# Minibinder design against a UBN2_3 domain-containing protein

The target was a UBN2_3 domain-containing protein from Pentapetalae.

Target sequence: MTNIKNWKFITLDIFGKNYLSWILDVKLHLSAKKLRHTIEEENIASNEERVTALIFLRHHIDDGLKYEYRTVENPLELWQNLNDRFEHLKVVVLPKALNDWSQLRLK

Starting binder sequence: SRREELLVIRFVALLFRLAELVEESDRPEEILDFYYDMKDRFEEALNSENAVEELEEIVEEIEEMIEELEQ

Here is the predicted structure of the unmutated complex.
Amino acid sequence: MTNIKNWKFITLDIFGKNYLSWILDVKLHLSAKKLRHTIEEENIASNEERVTALIFLRHHIDDGLKYEYRTVENPLELWQNLNDRFEHLKVVVLPKALNDWSQLRLK
Amino acid sequence: SRREELLVIRFVALLFRLAELVEESDRPEEILDFYYDMKDRFEEALNSENAVEELEEIVEEIEEMIEELEQ
Repeated sequence: MTNIKNWKFITLDIFGKNYLSWILDVKLHLSAKKLRHTIEEENIASNEERVTALIFLRHHIDDGLKYEYRTVENPLELWQNLNDRFEHLKVVVLPKALNDWSQLRLK
Repeated sequence: SRREELLVIRFVALLFRLAELVEESDRPEEILDFYYDMKDRFEEALNSENAVEELEEIVEEIEEMIEELEQ
């Protein structure tokens, strides 16, 4: 696989300002790599698949978050910790989705 | 505007649906290209003088892609 595309994969903001967009990027990319199951409960992912997904997730989160969760070695656990951290944003999906895209316009 | 807000909500919902459909695709890179093209166009449309018309076109294109993928 060559990365000939210049995809703008966003980095998860430390305060979660782009959380929903980041979730979409992660889900689409992991699904495209056939790695979606690594962030699903009760998965049977191989060690190689887990390491690949973990490296992918860590590469696309703020350095502060990367440091805070530096001892987490399971991509599902990392995914769950990040979702728990920003879960209040998911409960208000409609207003939050609007806010996330508004923040993108302002930068 | 209220219409723009509804289109943003629709856009996000459609992208979550697209994320589910890419899992079953045998051409995931084409879907990723489409996804980023739509995101770029949507961001540009939000700053356009014709935002509502442009956003409606983008949402329609995503709906058509999803229909094709669901077949």

All structures, and all judgments of whether a substitution raised, lowered or preserved binding, were computed rather than measured.

## Aromatic residues and the helix faces

With the starting design as parent, engagement of the target by the F16Y mutant was predicted to wane sharply. Binder F16, in helix 1, had packed against target I23 and L24, and the mutant could not be placed reliably on the target. The added hydroxyl may have been costly to bury against these aliphatic side chains.

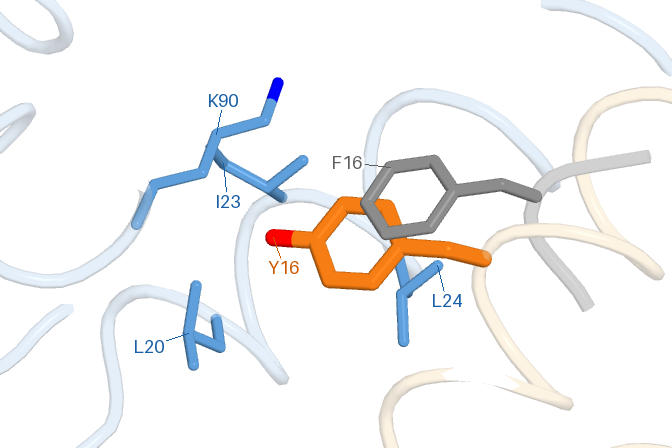
F16Y near target L20, I23, L24 and K90, with the old side chain in gray, the new one in orange and target residues in blue. Each close-up shows one of several predicted models, with close polar atoms joined by dashes; the description keeps to bonds found in a majority of the models.

For Y36F, predicted affinity was far lower than the parent's. Binder Y36, in helix 2, had lain against target W7, D25 and H29 and hydrogen-bonded to H29. The mutant had no dependable binding mode despite keeping the ring, which suggested that the hydroxyl mattered.

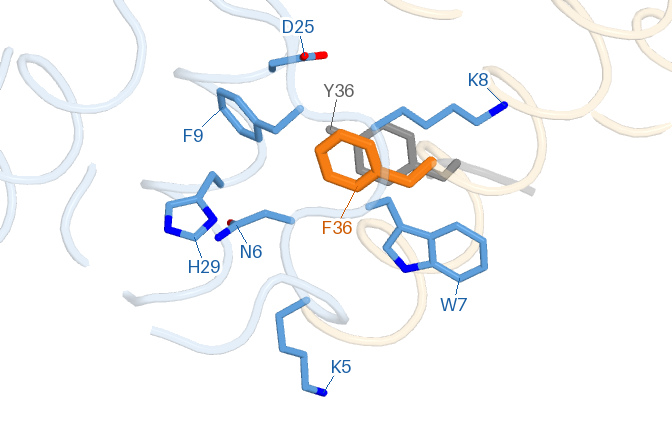
Y36F beside target W7, K8, F9, D25 and H29.

The L15K+P28V+N47R mutant was judged highly detrimental to predicted binding, and its position on the target was uncertain. In the parent, L15 of helix 1 had contacted target L24, P28 of helix 2 had met target A32, and N47 had made no lasting contact. A charge against L24 or the loss of proline at the start of helix 2 could have been responsible, but these effects were not separated.

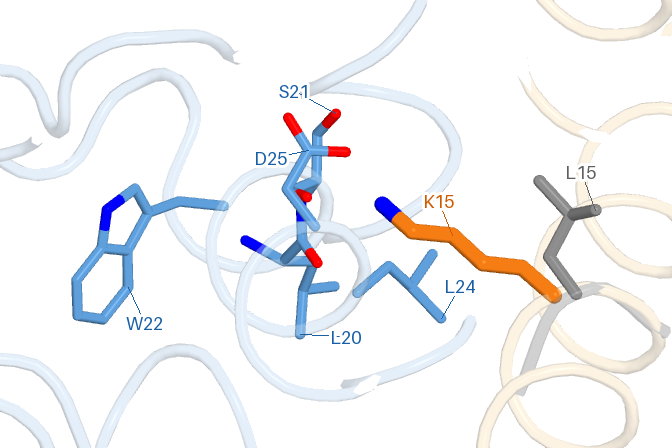
L15K, laid onto the parent's pose, near target L20, S21, L24 and D25.

Y36E was expected to make the binder far less potent, and no convincing complex emerged. Glutamate removed the ring that had rested on target W7 and H29, and probably brought an unwelcome negative charge near target D25.

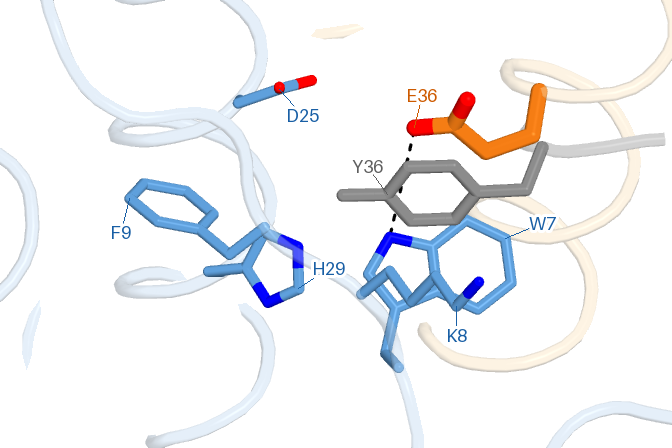
Y36E with target W7, K8, F9, D25 and H29.

## Around target D25

Modelled engagement by the Y35M mutant fell steeply, leaving its orientation unresolved. Binder Y35, in helix 2, had packed against target L24, D25 and L28 while hydrogen-bonding to D25, including its backbone. Methionine offered hydrophobic bulk but neither a flat ring nor a hydroxyl, so bulk alone appeared insufficient.

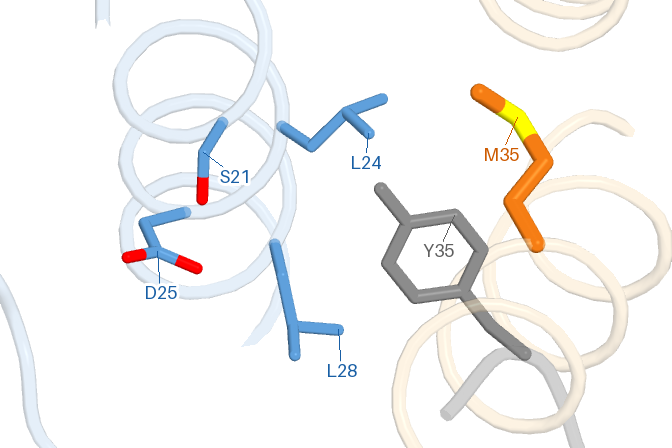
Y35M facing target S21, L24, D25 and L28.

For F11I+E23D+Y35E, computed affinity was far below the parent's, with no trustworthy pose. In helix 1, binder F11 had lacked a consistent contact and E23 had sat near the like-charged target E40. Y35E replaced a hydrogen-bond partner of target D25 with another acid. That was a plausible cause given Y35M, although the other substitutions could have contributed.

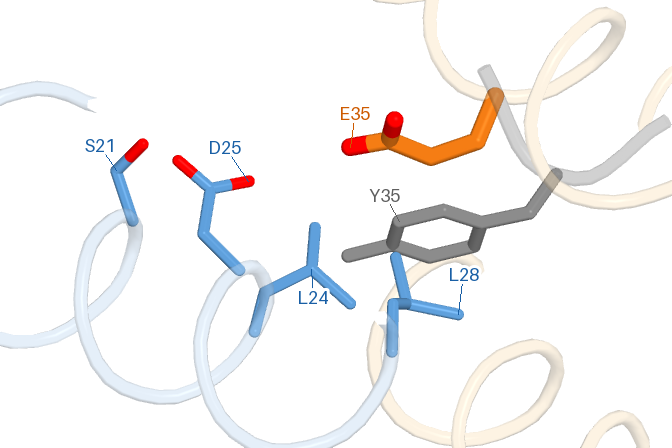
Y35E among target S21, L24, D25 and L28.

Y35R+K39E+E43W proved strongly detrimental in the prediction, and the mutant found no settled position. Binder K39, in helix 2, had formed a hydrogen bond to target S21 and a salt bridge to target D25, while binder E43 had no regular partner. Reversing the charge at 39 and losing the ring at 35 probably disrupted the contacts around D25, though neither could be blamed individually.

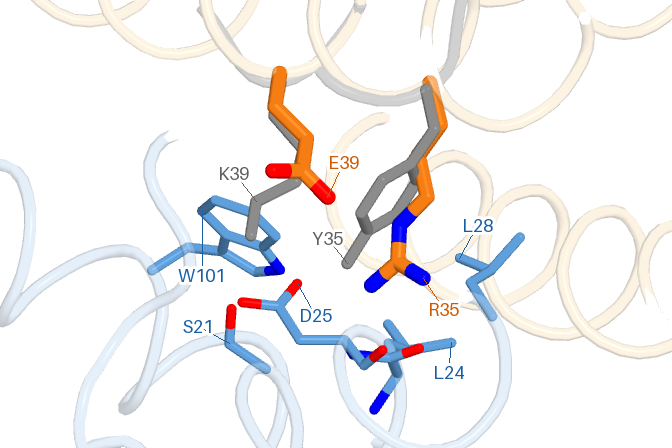
Y35R+K39E, laid onto the parent's pose, with target S21, L24, D25, L28 and W101.

Y36D was expected to render the binder less potent than the parent, and again the complex was poorly defined. Aspartate could not reproduce the tyrosine's packing on target W7 and H29. The drop was smaller than for Y36F or Y36E, a difference the contacts did not explain, but together these mutants suggested a need for both ring and hydroxyl.

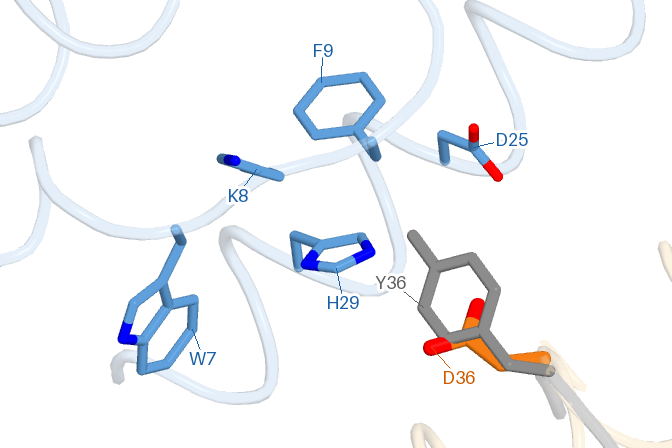
Y36D close to target W7, K8, F9, D25 and H29.

## Helix 2 and the preceding loop

Predicted engagement by V12M+S25D+L32Y weakened greatly, with no reliable placement. Binder V12 had touched target W101, loop residue S25 had made a backbone hydrogen bond with target K34, and L32 of helix 2 had nestled among target W7, L28, H29 and A32. Tyrosine may have been too large for that enclosed site, but it was not tested alone.

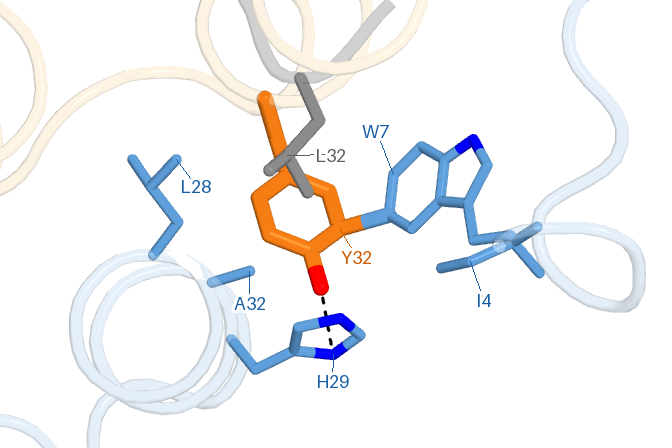
L32Y amid target I4, W7, L28, H29 and A32.

The K39F mutant had a much lower modelled affinity than the parent and no well-supported pose. Phenylalanine could supply neither the hydrogen bond to target S21 nor the salt bridge to target D25. As with the earlier mutant containing K39E, the result was consistent with a need for a positively charged donor here.

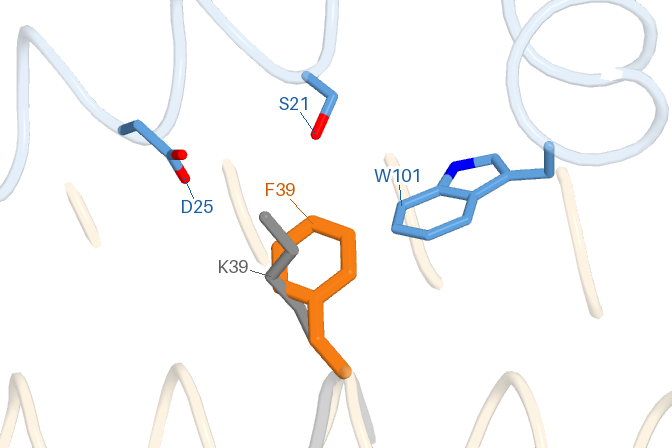
K39F, laid onto the parent's pose, near target S21, D25 and W101.

P28W was assessed as severely detrimental to computed binding, and its binding mode remained unclear. Binder P28 had made a compact contact with target A32. Tryptophan may have crowded this spot or, like the earlier valine, given up proline's help in starting helix 2.

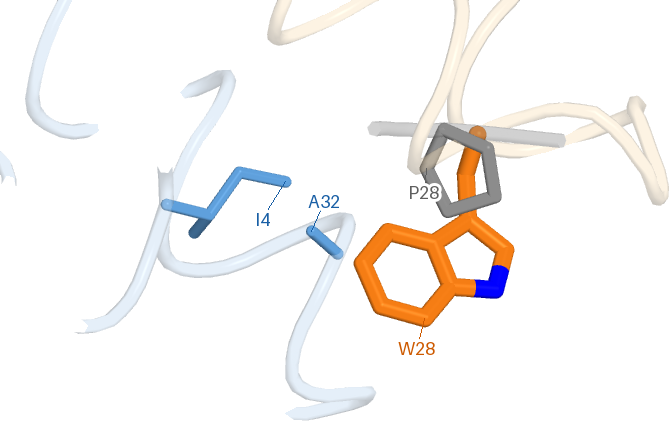
P28W next to target I4 and A32.

## Along helix 1

A19I was predicted to make the binder more potent, and this mutant became the parent. Binder A19 had reached only target L28, whereas isoleucine also packed against target L24 and K27. The larger hydrophobic side chain probably filled space that alanine had left empty. Elsewhere, binder Y36 gained contact with target L28, and binder L32 lost contact with target H29.

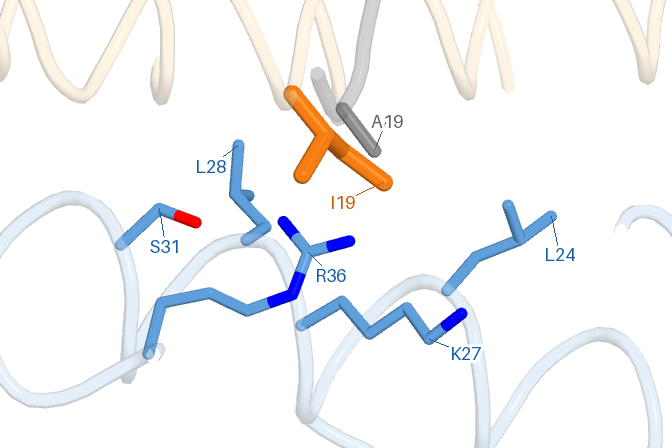
A19I with target L24, K27, L28, S31 and R36.

Engagement by the E5R mutant persisted essentially unchanged in the prediction, so the substitution was not kept. In the A19I parent, binder E5 had only grazed target K96. Arginine packed against that lysine, while binder Y36 lost its contact with target L28. Tolerance of a charge reversal suggested that this end of helix 1 contributed little.

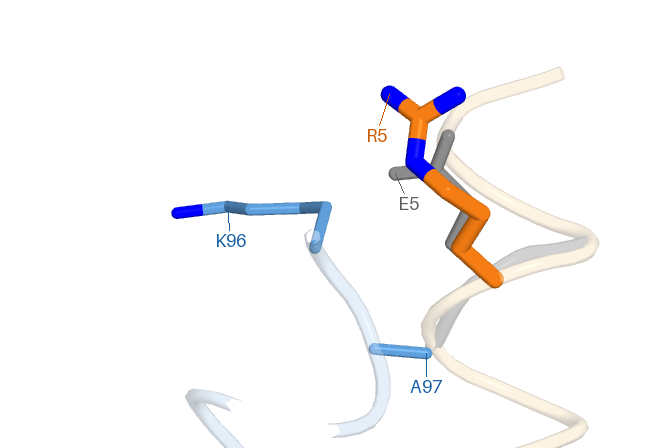
E5R near target K96 and A97, with the old binder laid onto the new pose.

For F11Y+F16R+D33V, predicted affinity was far lower, and the complex could not be modelled with confidence. In this parent, binder F11 had contacted target W101, F16 had covered target L20, I23 and L24, and D33 of helix 2 had hydrogen-bonded to target W7. Arginine on the hydrophobic patch was a likely liability, echoing F16Y, but losing the bond to W7 could also have mattered.

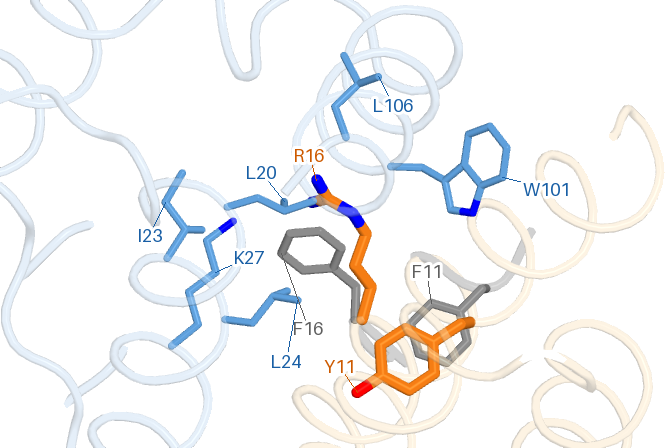
F16R and F11Y with target L20, I23, L24, K27, W101 and L106.

The computed verdict on E5L+I19R+E23T was strongly detrimental, with no clear docking arrangement. Binder E5 had been peripheral, while E23 had contacted target S31 and made a backbone hydrogen bond with target K34. I19R put a positive charge where isoleucine had packed against target L24, K27 and L28. That mismatch was a reasonable suspect, although no mutant isolated it.

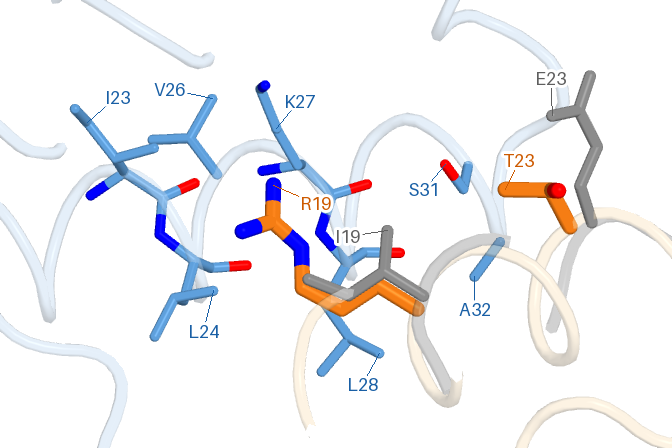
I19R and E23T, laid onto the parent's pose, near target L24, K27, L28, S31 and A32.

## Toward target W7 and W101

L32I was expected to render the binder more potent than the A19I parent, and it was carried forward. Isoleucine packed against target W7 and L28, just as leucine had. Binder E43 gained contact with target W101, and binder Y36 lost contact with target L28. These changes did not clearly explain the gain, though the different branching may have subtly reseated helix 2.

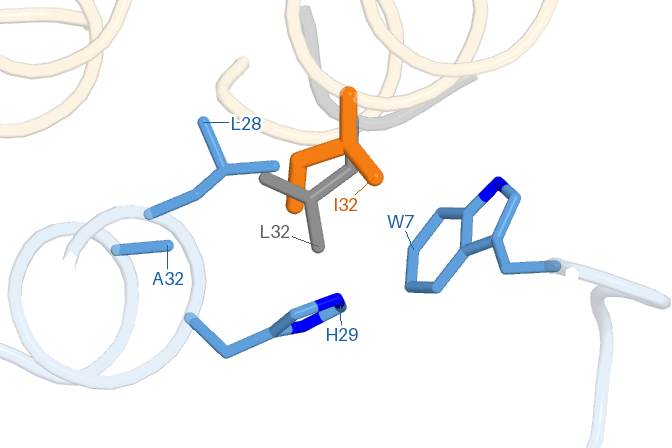
L32I among target W7, L28, H29 and A32.

Modelled engagement by E29N+D33Q+E43I declined, so A19I+L32I remained the parent. Binder N29 and Q33 kept their contacts with target W7, but the packing of E29 and the salt bridge of D33, both with target K5, disappeared. Binder I43 packed against target W101 and L104 and removed a like-charge pairing with target D100, but gave up E43's hydrogen bond to W101.

Elsewhere, binder E5, I9 and I32 gained contacts with target L98, L94 and A32, respectively, while binder F42 left W101. The lost polar interactions may have outweighed the added packing, though no single substitution could be held responsible.

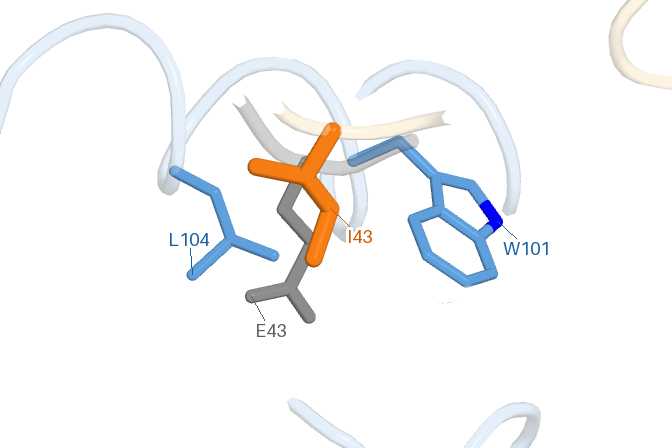
E43I beside target W101 and L104.

For L15V+E20D+L46R, predicted affinity was higher than the parent's, and the mutant was adopted. In helix 1, binder D20 formed a salt bridge with target R36, where E20 had lacked a steady partner. Binder V15 kept leucine's contact with target L24 but not with W101. In helix 2, R46 gave up the packing that L46 had made on target W101 and R105.

The binder also shifted on the target. Its I19 gained a backbone hydrogen bond with target S31 and packing on R36, and its I32 reached target A32. Binder F11, V12 and I19 lost contact with target W101, L20 and L24, respectively. The salt bridge and the repositioning may both have helped, but the gain could only be assigned to the substitutions as a set.

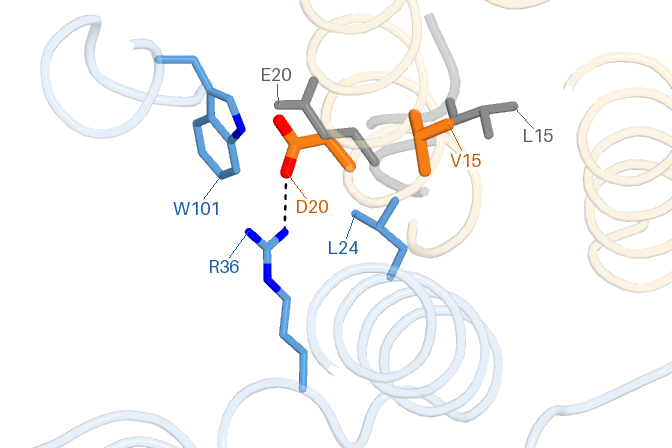
L15V and E20D with target L24, R36 and W101.

## What the target wants from a binder

The best design carried L15V+A19I+E20D+L32I+L46R. It had a confidently modelled interface and was predicted to bind far better than the starting design.

Final binder sequence: SRREELLVIRFVALVFRLIDLVEESDRPEEIIDFYYDMKDRFEEARNSENAVEELEEIVEEIEEMIEELEQ

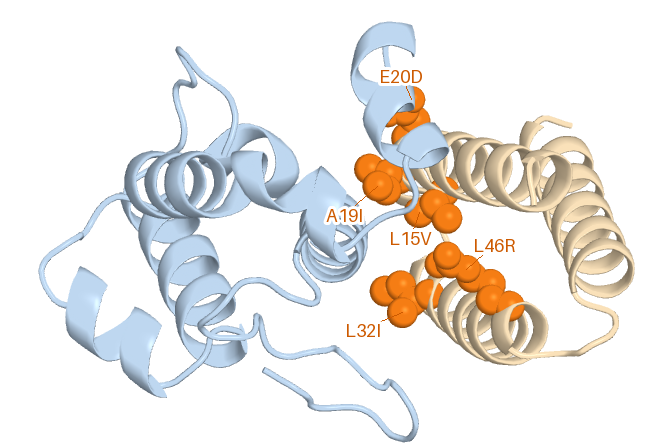
The final complex, with the target in pale blue, the binder in pale orange and side chains that differ from the start as orange spheres.

The predictions favored keeping the polar anchors of binder helix 2: Y35 hydrogen-bonded to target D25, Y36 packed on target W7 and bonded to H29, and K39 paired with target S21 and D25. They also favored compact P28 against target A32 and isoleucine at 32 against target W7 and L28.

On helix 1, they favored hydrophobic side chains over target L24 and L28, notably F16 and isoleucine rather than alanine at 19. Acidic residues near the target's basic ones were plausible supports, with less direct evidence: in the final model, binder D20 met target R36 and binder D40 met target K8. Binder position 5 tolerated either charge.

The changes to avoid, on these predictions, were replacing either tyrosine, removing the charge at 39, adding a hydroxyl at 16 and placing a bulky residue at 28. Positive charges at 15, 16 or 19 and tyrosine at 32 also looked unfavorable, although they were tested only alongside other substitutions.